# Editing a minibinder against a viral terminase

The target was a terminase from a viral metagenome, possibly a single domain of it.

Target sequence: MSWTVYQCLEREIANRQMSENDKIDILDAYKACIDTLETLYACIRALERCGLPEEDPEYKKLKDTWSKANDAHDIARDNFDAIDRRLVR

Starting 64-residue minibinder: MRERVERRIERRLGRITDPTARELLEALLDELDYYVPDGSEMIIDLFVDDAVWMVRRFIERGEE

Every structure and binding effect described here is a model prediction, not an experimental finding.

The binder lay across a mostly helical surface, with its second helix against the target's N-terminal end. Along its third helix, Met42, Ile43 and Leu46 covered the patch around target Tyr41 and Ile44, Trp53 rested against target Phe80, and Asp49, Asp50 and Arg57 formed salt bridges. Each candidate was compared with the baseline, the best design up to that point. All edits were to the binder.

## Ile43Phe and Met54Glu

The predicted verdict on Ile43Phe with Met54Glu was neutral for binding. Phe43 touched the same target residues as isoleucine had: Tyr41, Ile44 and Arg45. Glu54 traded target Val5 for Met1 and hydrogen-bonded to Tyr30, while binder Glu31 and Tyr35 lost hydrogen bonds. Gains and losses may have cancelled, and the baseline stayed.

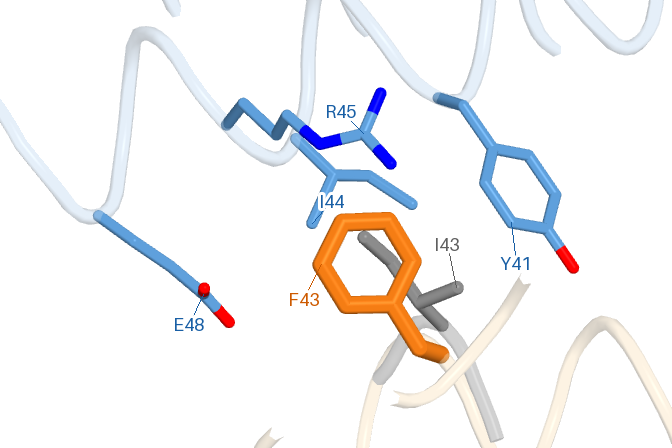
Ile43Phe beside target Tyr41, Ile44 and Arg45, with the old side chain gray, the new one orange and target residues blue. These views use one predicted model apiece and draw its polar contacts as dashes; the text goes by what most predictions agree on, which may be fewer bonds.

## Met54Ile and Arg61Glu

Against the baseline, the Met54Ile and Arg61Glu candidate was predicted to bind tighter. Ile54 kept methionine's contacts with target Val5 and Tyr30 and added Phe80, plausibly a good hydrophobic fit. Position 61, previously at the fringe, gained a salt bridge to target Arg16, despite the like charge of target Glu12 nearby. Either edit could have helped, and both were carried forward.

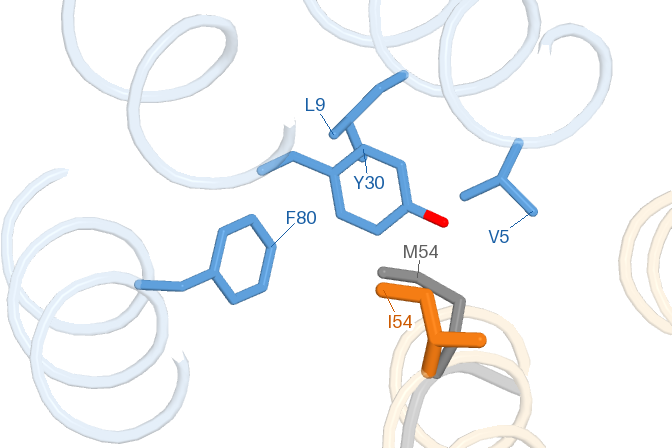
Met54Ile among target Val5, Leu9, Tyr30 and Phe80.

## Glu31Asp and Phe58Trp

With Glu31Asp and Phe58Trp, the binder's engagement was expected to be preserved. The shorter Asp31 left target Ser2 and hydrogen-bonded to the backbone of Met1. Trp58 kept target Leu9, exchanged Cys8 for Val5 and hydrogen-bonded to Glu12, but binder Glu61 lost its salt bridge. Neither edit was kept.

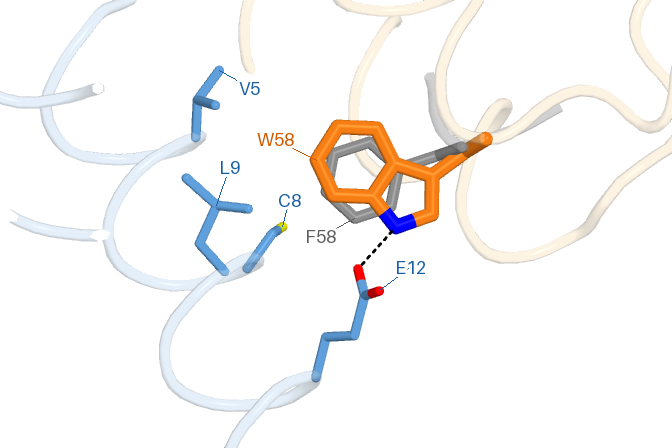
Phe58Trp with target Val5, Cys8, Leu9 and Glu12.

## Tyr34Trp and Leu46Gly

The Tyr34Trp and Leu46Gly edits were about neutral for computed affinity. Either ring at position 34 only grazed target Arg45. Glycine gave up leucine's packing against target Leu40 and Tyr41, although a new backbone hydrogen bond from binder Phe47 to that tyrosine may have compensated. The baseline stood.

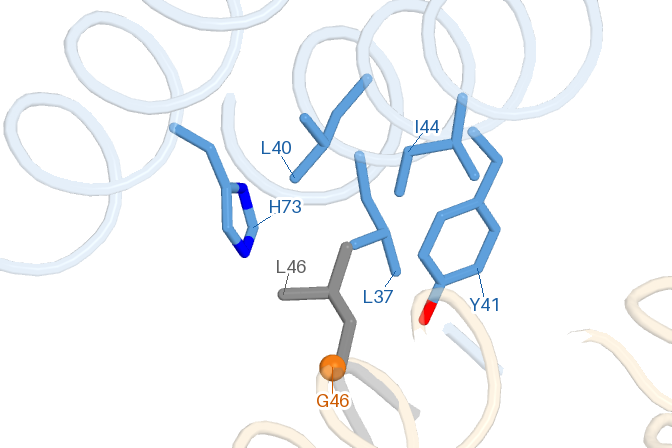
Leu46Gly facing target Leu37, Leu40, Tyr41 and Ile44.

## Glu31Thr and Leu46Ile

Making Glu31Thr and Leu46Ile left predicted binding essentially untouched. Ile46 preserved leucine's hydrophobic contacts with target Leu40 and Tyr41. Thr31 scarcely reached target Ser2, where glutamate had packed, and binder Arg57 lost its bridge to target Glu12 without evident cost. Both edits were set aside.

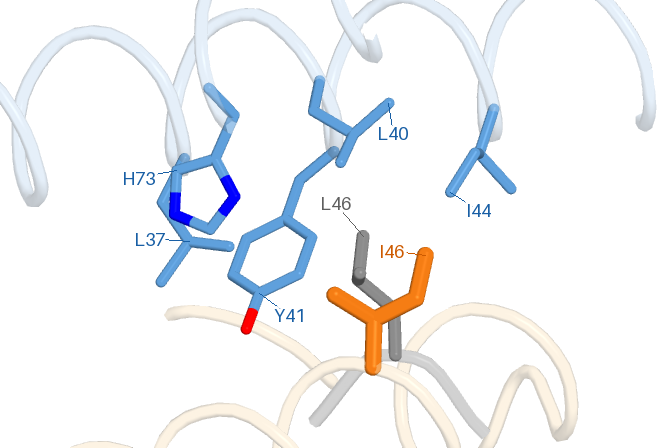
Leu46Ile near target Leu37, Leu40, Tyr41 and Ile44.

## Tyr35Gln and Glu64Gln

For Tyr35Gln with Glu64Gln, the modelled verdict was stabilizing for binding. On the second helix, Gln35 retained packing with target Tyr41 and a backbone hydrogen bond to Arg45, but lost tyrosine's contacts with Met1 and Glu38. The binder's terminal residue 64 had no lasting contact in either form. Binder Glu60 gained a salt bridge to target Arg89, so the benefit may have been indirect. Both edits joined the baseline.

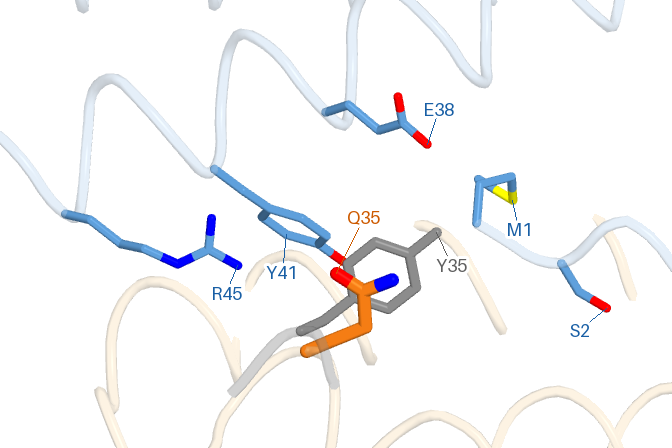
Tyr35Gln with target Met1, Glu38, Tyr41 and Arg45.

## Ala27Ile and Gln35Tyr

The candidate carrying Ala27Ile and Gln35Tyr was predicted to bind more weakly than the baseline. Ile27 sat against target Thr4, as alanine had. Tyrosine recovered its hydrogen bond to the target's Met1 backbone, yet binder Glu60 lost its bridge, and binder Leu24 and Ile54 lost some packing. This was consistent with a preference for glutamine at 35, without isolating it. The pair was dropped.

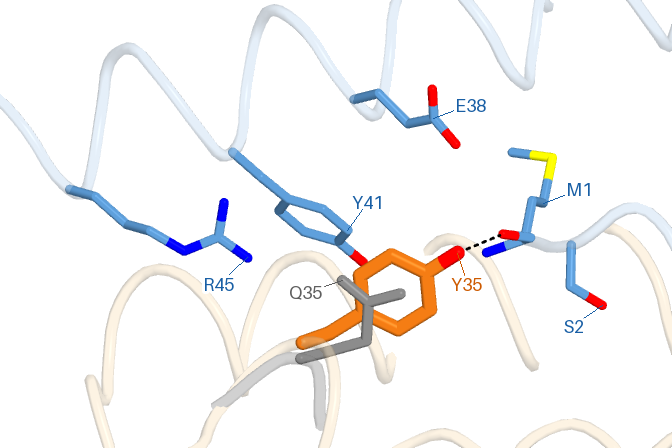
Gln35Tyr beside target Met1, Tyr41 and Arg45.

## Ala27Ile and Glu61Arg

When the binder took on Ala27Ile and Glu61Arg, its modelled engagement was impaired. Position 27 still touched target Thr4. Arg61 bridged to target Asp84 instead of Arg16, which became a like-charged neighbour. Binder Leu24, Glu31 and Ile54 all lost packing near the target's N-terminus, possibly outweighing gains elsewhere. The baseline held.

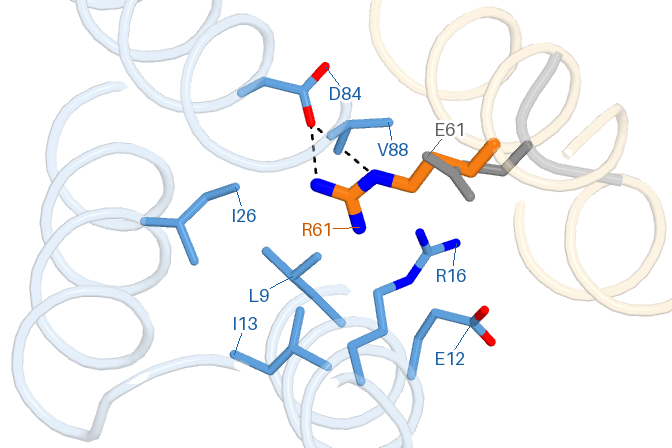
Glu61Arg among target Glu12, Arg16, Asp84 and Val88.

## Glu23Trp and Ile54Ala

Together, Glu23Trp and Ile54Ala reduced predicted affinity. Glu23 had only brushed target Arg11, whereas tryptophan lay against Thr4 and Cys8. Alanine, however, hardly reached target Val5 and Tyr30, which isoleucine had covered, and binder Leu24 lost target Cys8. A hydrophobic gap at 54 was a plausible cause. Neither edit advanced.

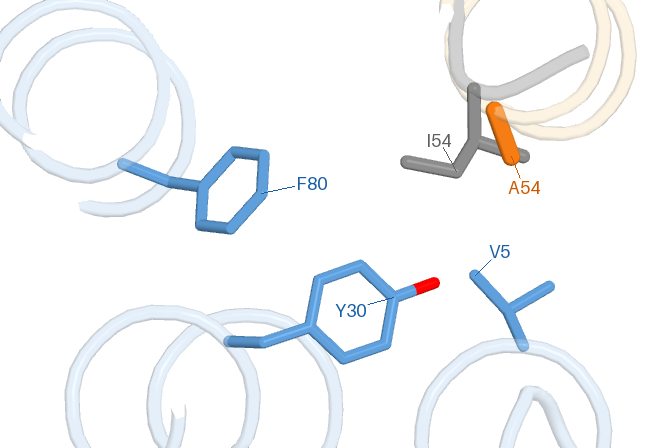
Ile54Ala with target Val5, Tyr30 and Phe80.

## Glu31Gly and Glu61Arg

Introducing Glu31Gly and Glu61Arg severely compromised predicted binding. Glycine removed the hydrogen bond and packing with target Ser2, and may have loosened the binder's second helix. Arg61 again switched its bridge from target Arg16 to Asp84, while binder Asp50 lost its bridge to target Arg77. Neither edit could be blamed alone, and both were discarded.

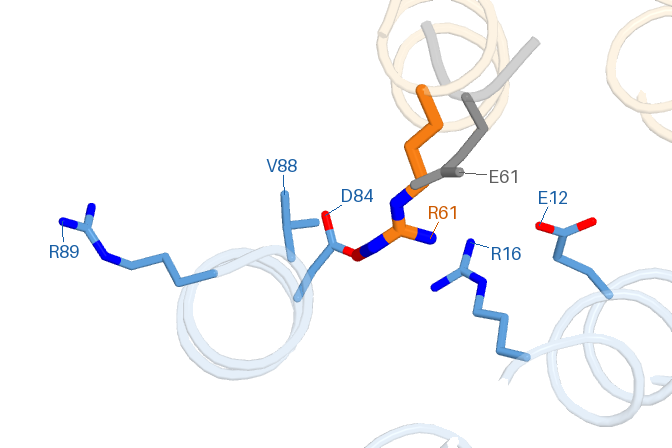
Glu61Arg near target Glu12, Arg16, Asp84 and Arg89.

## Leu24Val and Glu61Arg

The computed verdict on Leu24Val with Glu61Arg was stabilizing for binding. The smaller Val24 released target Thr4 but held Val5 and Cys8, and binder Glu23 and Leu28 gained packing on that same patch. Arg61 traded target Arg16 for Asp84 as its salt-bridge partner and touched Val88. Since arginine had also appeared in losing candidates, its companion edit seemed to matter. Both edits were carried forward.

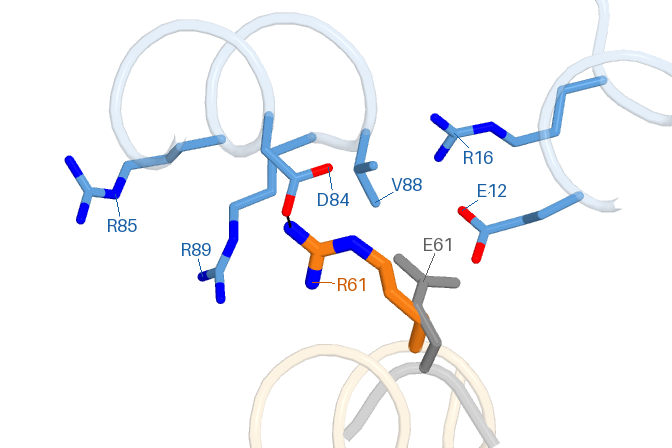
Glu61Arg alongside target Arg16, Asp84, Arg85 and Val88.

## Ser40Lys and Arg57Asp

Compared with this baseline, the Ser40Lys and Arg57Asp candidate was predicted to bind far more weakly. In the binder's loop, Lys40 replaced a hydrogen bond to target Glu48 with a salt bridge. Asp57 lost arginine's bridges to target Glu12 and Asp84 and its contact with Phe80, and put a negative charge beside Asp84. That reversal was the likelier problem, and the pair was rejected.

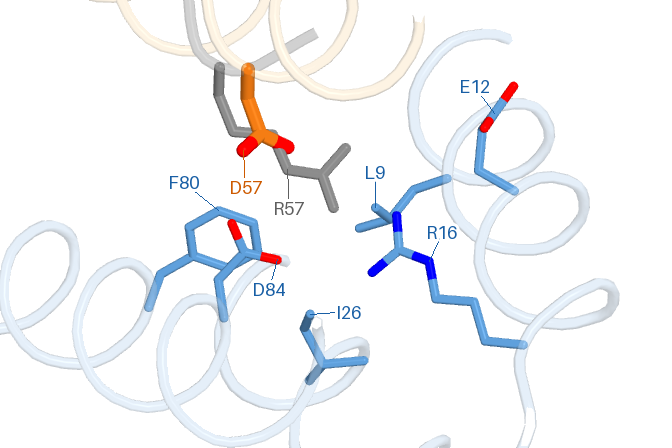
Arg57Asp with target Glu12, Phe80 and Asp84.

## Ser40Tyr and Asp50Trp

With Ser40Tyr and Asp50Trp, engagement was expected to be impaired. Tyr40 touched target Glu48 without serine's hydrogen bond. Trp50 reached target Tyr30, Cys33 and Ile34, but surrendered the hydrogen bond to His73 and the bridge to Arg77. Binder Trp53 meanwhile lost target Tyr30 and Cys33, suggesting that the tryptophans competed for space. The baseline remained.

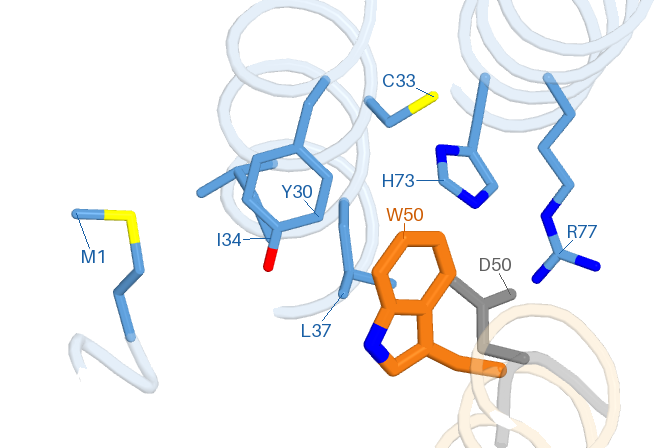
Asp50Trp among target Tyr30, Cys33, His73 and Arg77.

## Ala27Ile and Ile43Ala

The Ala27Ile and Ile43Ala edits enhanced predicted affinity. Ile27 still met target Thr4, while Ala43 kept target Tyr41 and let go of Ile44. Binder Arg57 and Arg61 no longer sat close to target Arg16, perhaps easing repulsion. The local contacts did not explain the gain, and Ile27 had fared worse in other pairings. Both edits entered the baseline.

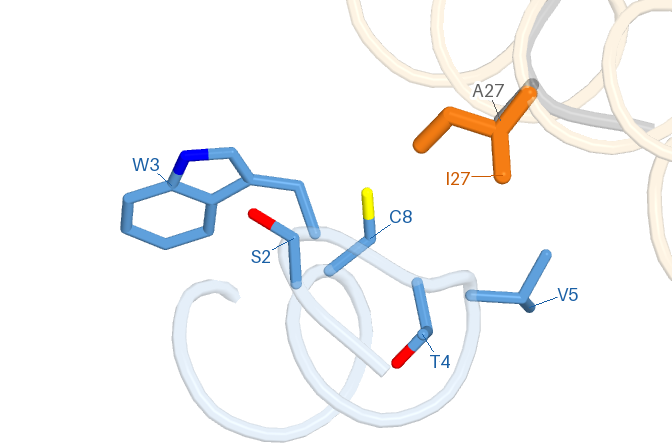
Ala27Ile beside target Trp3, Thr4 and Val5.

## Val24Glu and Arg57Lys

Making Val24Glu and Arg57Lys greatly compromised modelled binding. Glu24 lost target Cys8 and brought a charge against the hydrophobic Val5. Lys57 touched target Phe80 and bridged to Asp81, but gave up Glu12 and Asp84, which arginine's broader charged group had spanned. Either change could have been costly, and neither was retained.

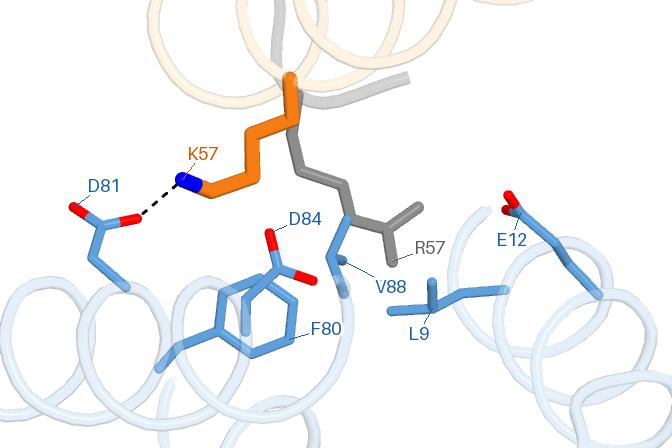
Arg57Lys with target Glu12, Phe80, Asp81 and Asp84.

## Trp53Asp and Ile54Leu

Trp53Asp with Ile54Leu was predicted to be destabilizing for binding. Tryptophan had spread across target Tyr30, Cys33, Arg77 and Phe80 and hydrogen-bonded to Asp81. Aspartate offered only a bridge to target Arg77, which binder Asp49 then lost. Leu54 added target Met1 and Val5 to its Tyr30 contact, apparently too little to replace the ring. The baseline was kept.

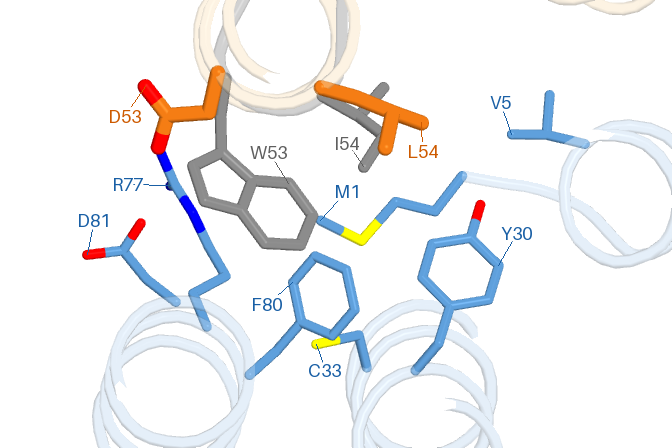
Trp53Asp and Ile54Leu with target Val5, Tyr30, Arg77, Phe80 and Asp81.

## The resulting design

The best design carried Leu24Val, Ala27Ile, Tyr35Gln, Ile43Ala, Met54Ile and Glu64Gln, with position 61 back at arginine. It was predicted to bind far better than the start, and its interface was modelled with confidence.

Final sequence: MRERVERRIERRLGRITDPTAREVLEILLDELDYQVPDGSEMAIDLFVDDAVWIVRRFIERGEQ

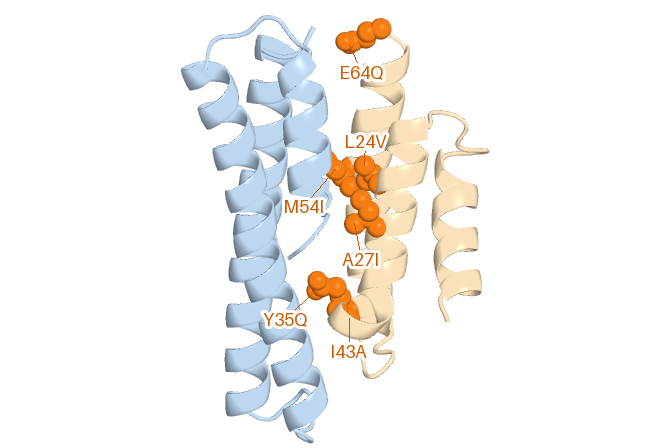
The final complex, with the target pale blue, the binder pale orange and side chains that differ from the start as orange spheres.

## What this target wants

Because edits came in pairs, single-position preferences are inferences. On the binder's third helix, the predictions favored a large aromatic, Trp53, with hydrophobic Ile54 beside it at target Tyr30. They also favored matched charges: Asp49 and Asp50 facing target Arg77, and Arg57 spanning target Glu12 and Asp84.

On the second helix, the favored combination placed nonpolar Val24, Ile27 and Leu28 over target Thr4, Val5 and Cys8, with Gln35 against target Tyr41. Binder positions 43, 46 and 58 tolerated changes in size, and either charge at 61 appeared in an improved design.

The predictions argued against candidates that replaced binder Arg57, even with lysine, shrank 53 or 54, crowded 50 with tryptophan, put a charge at 24 or placed glycine at 31.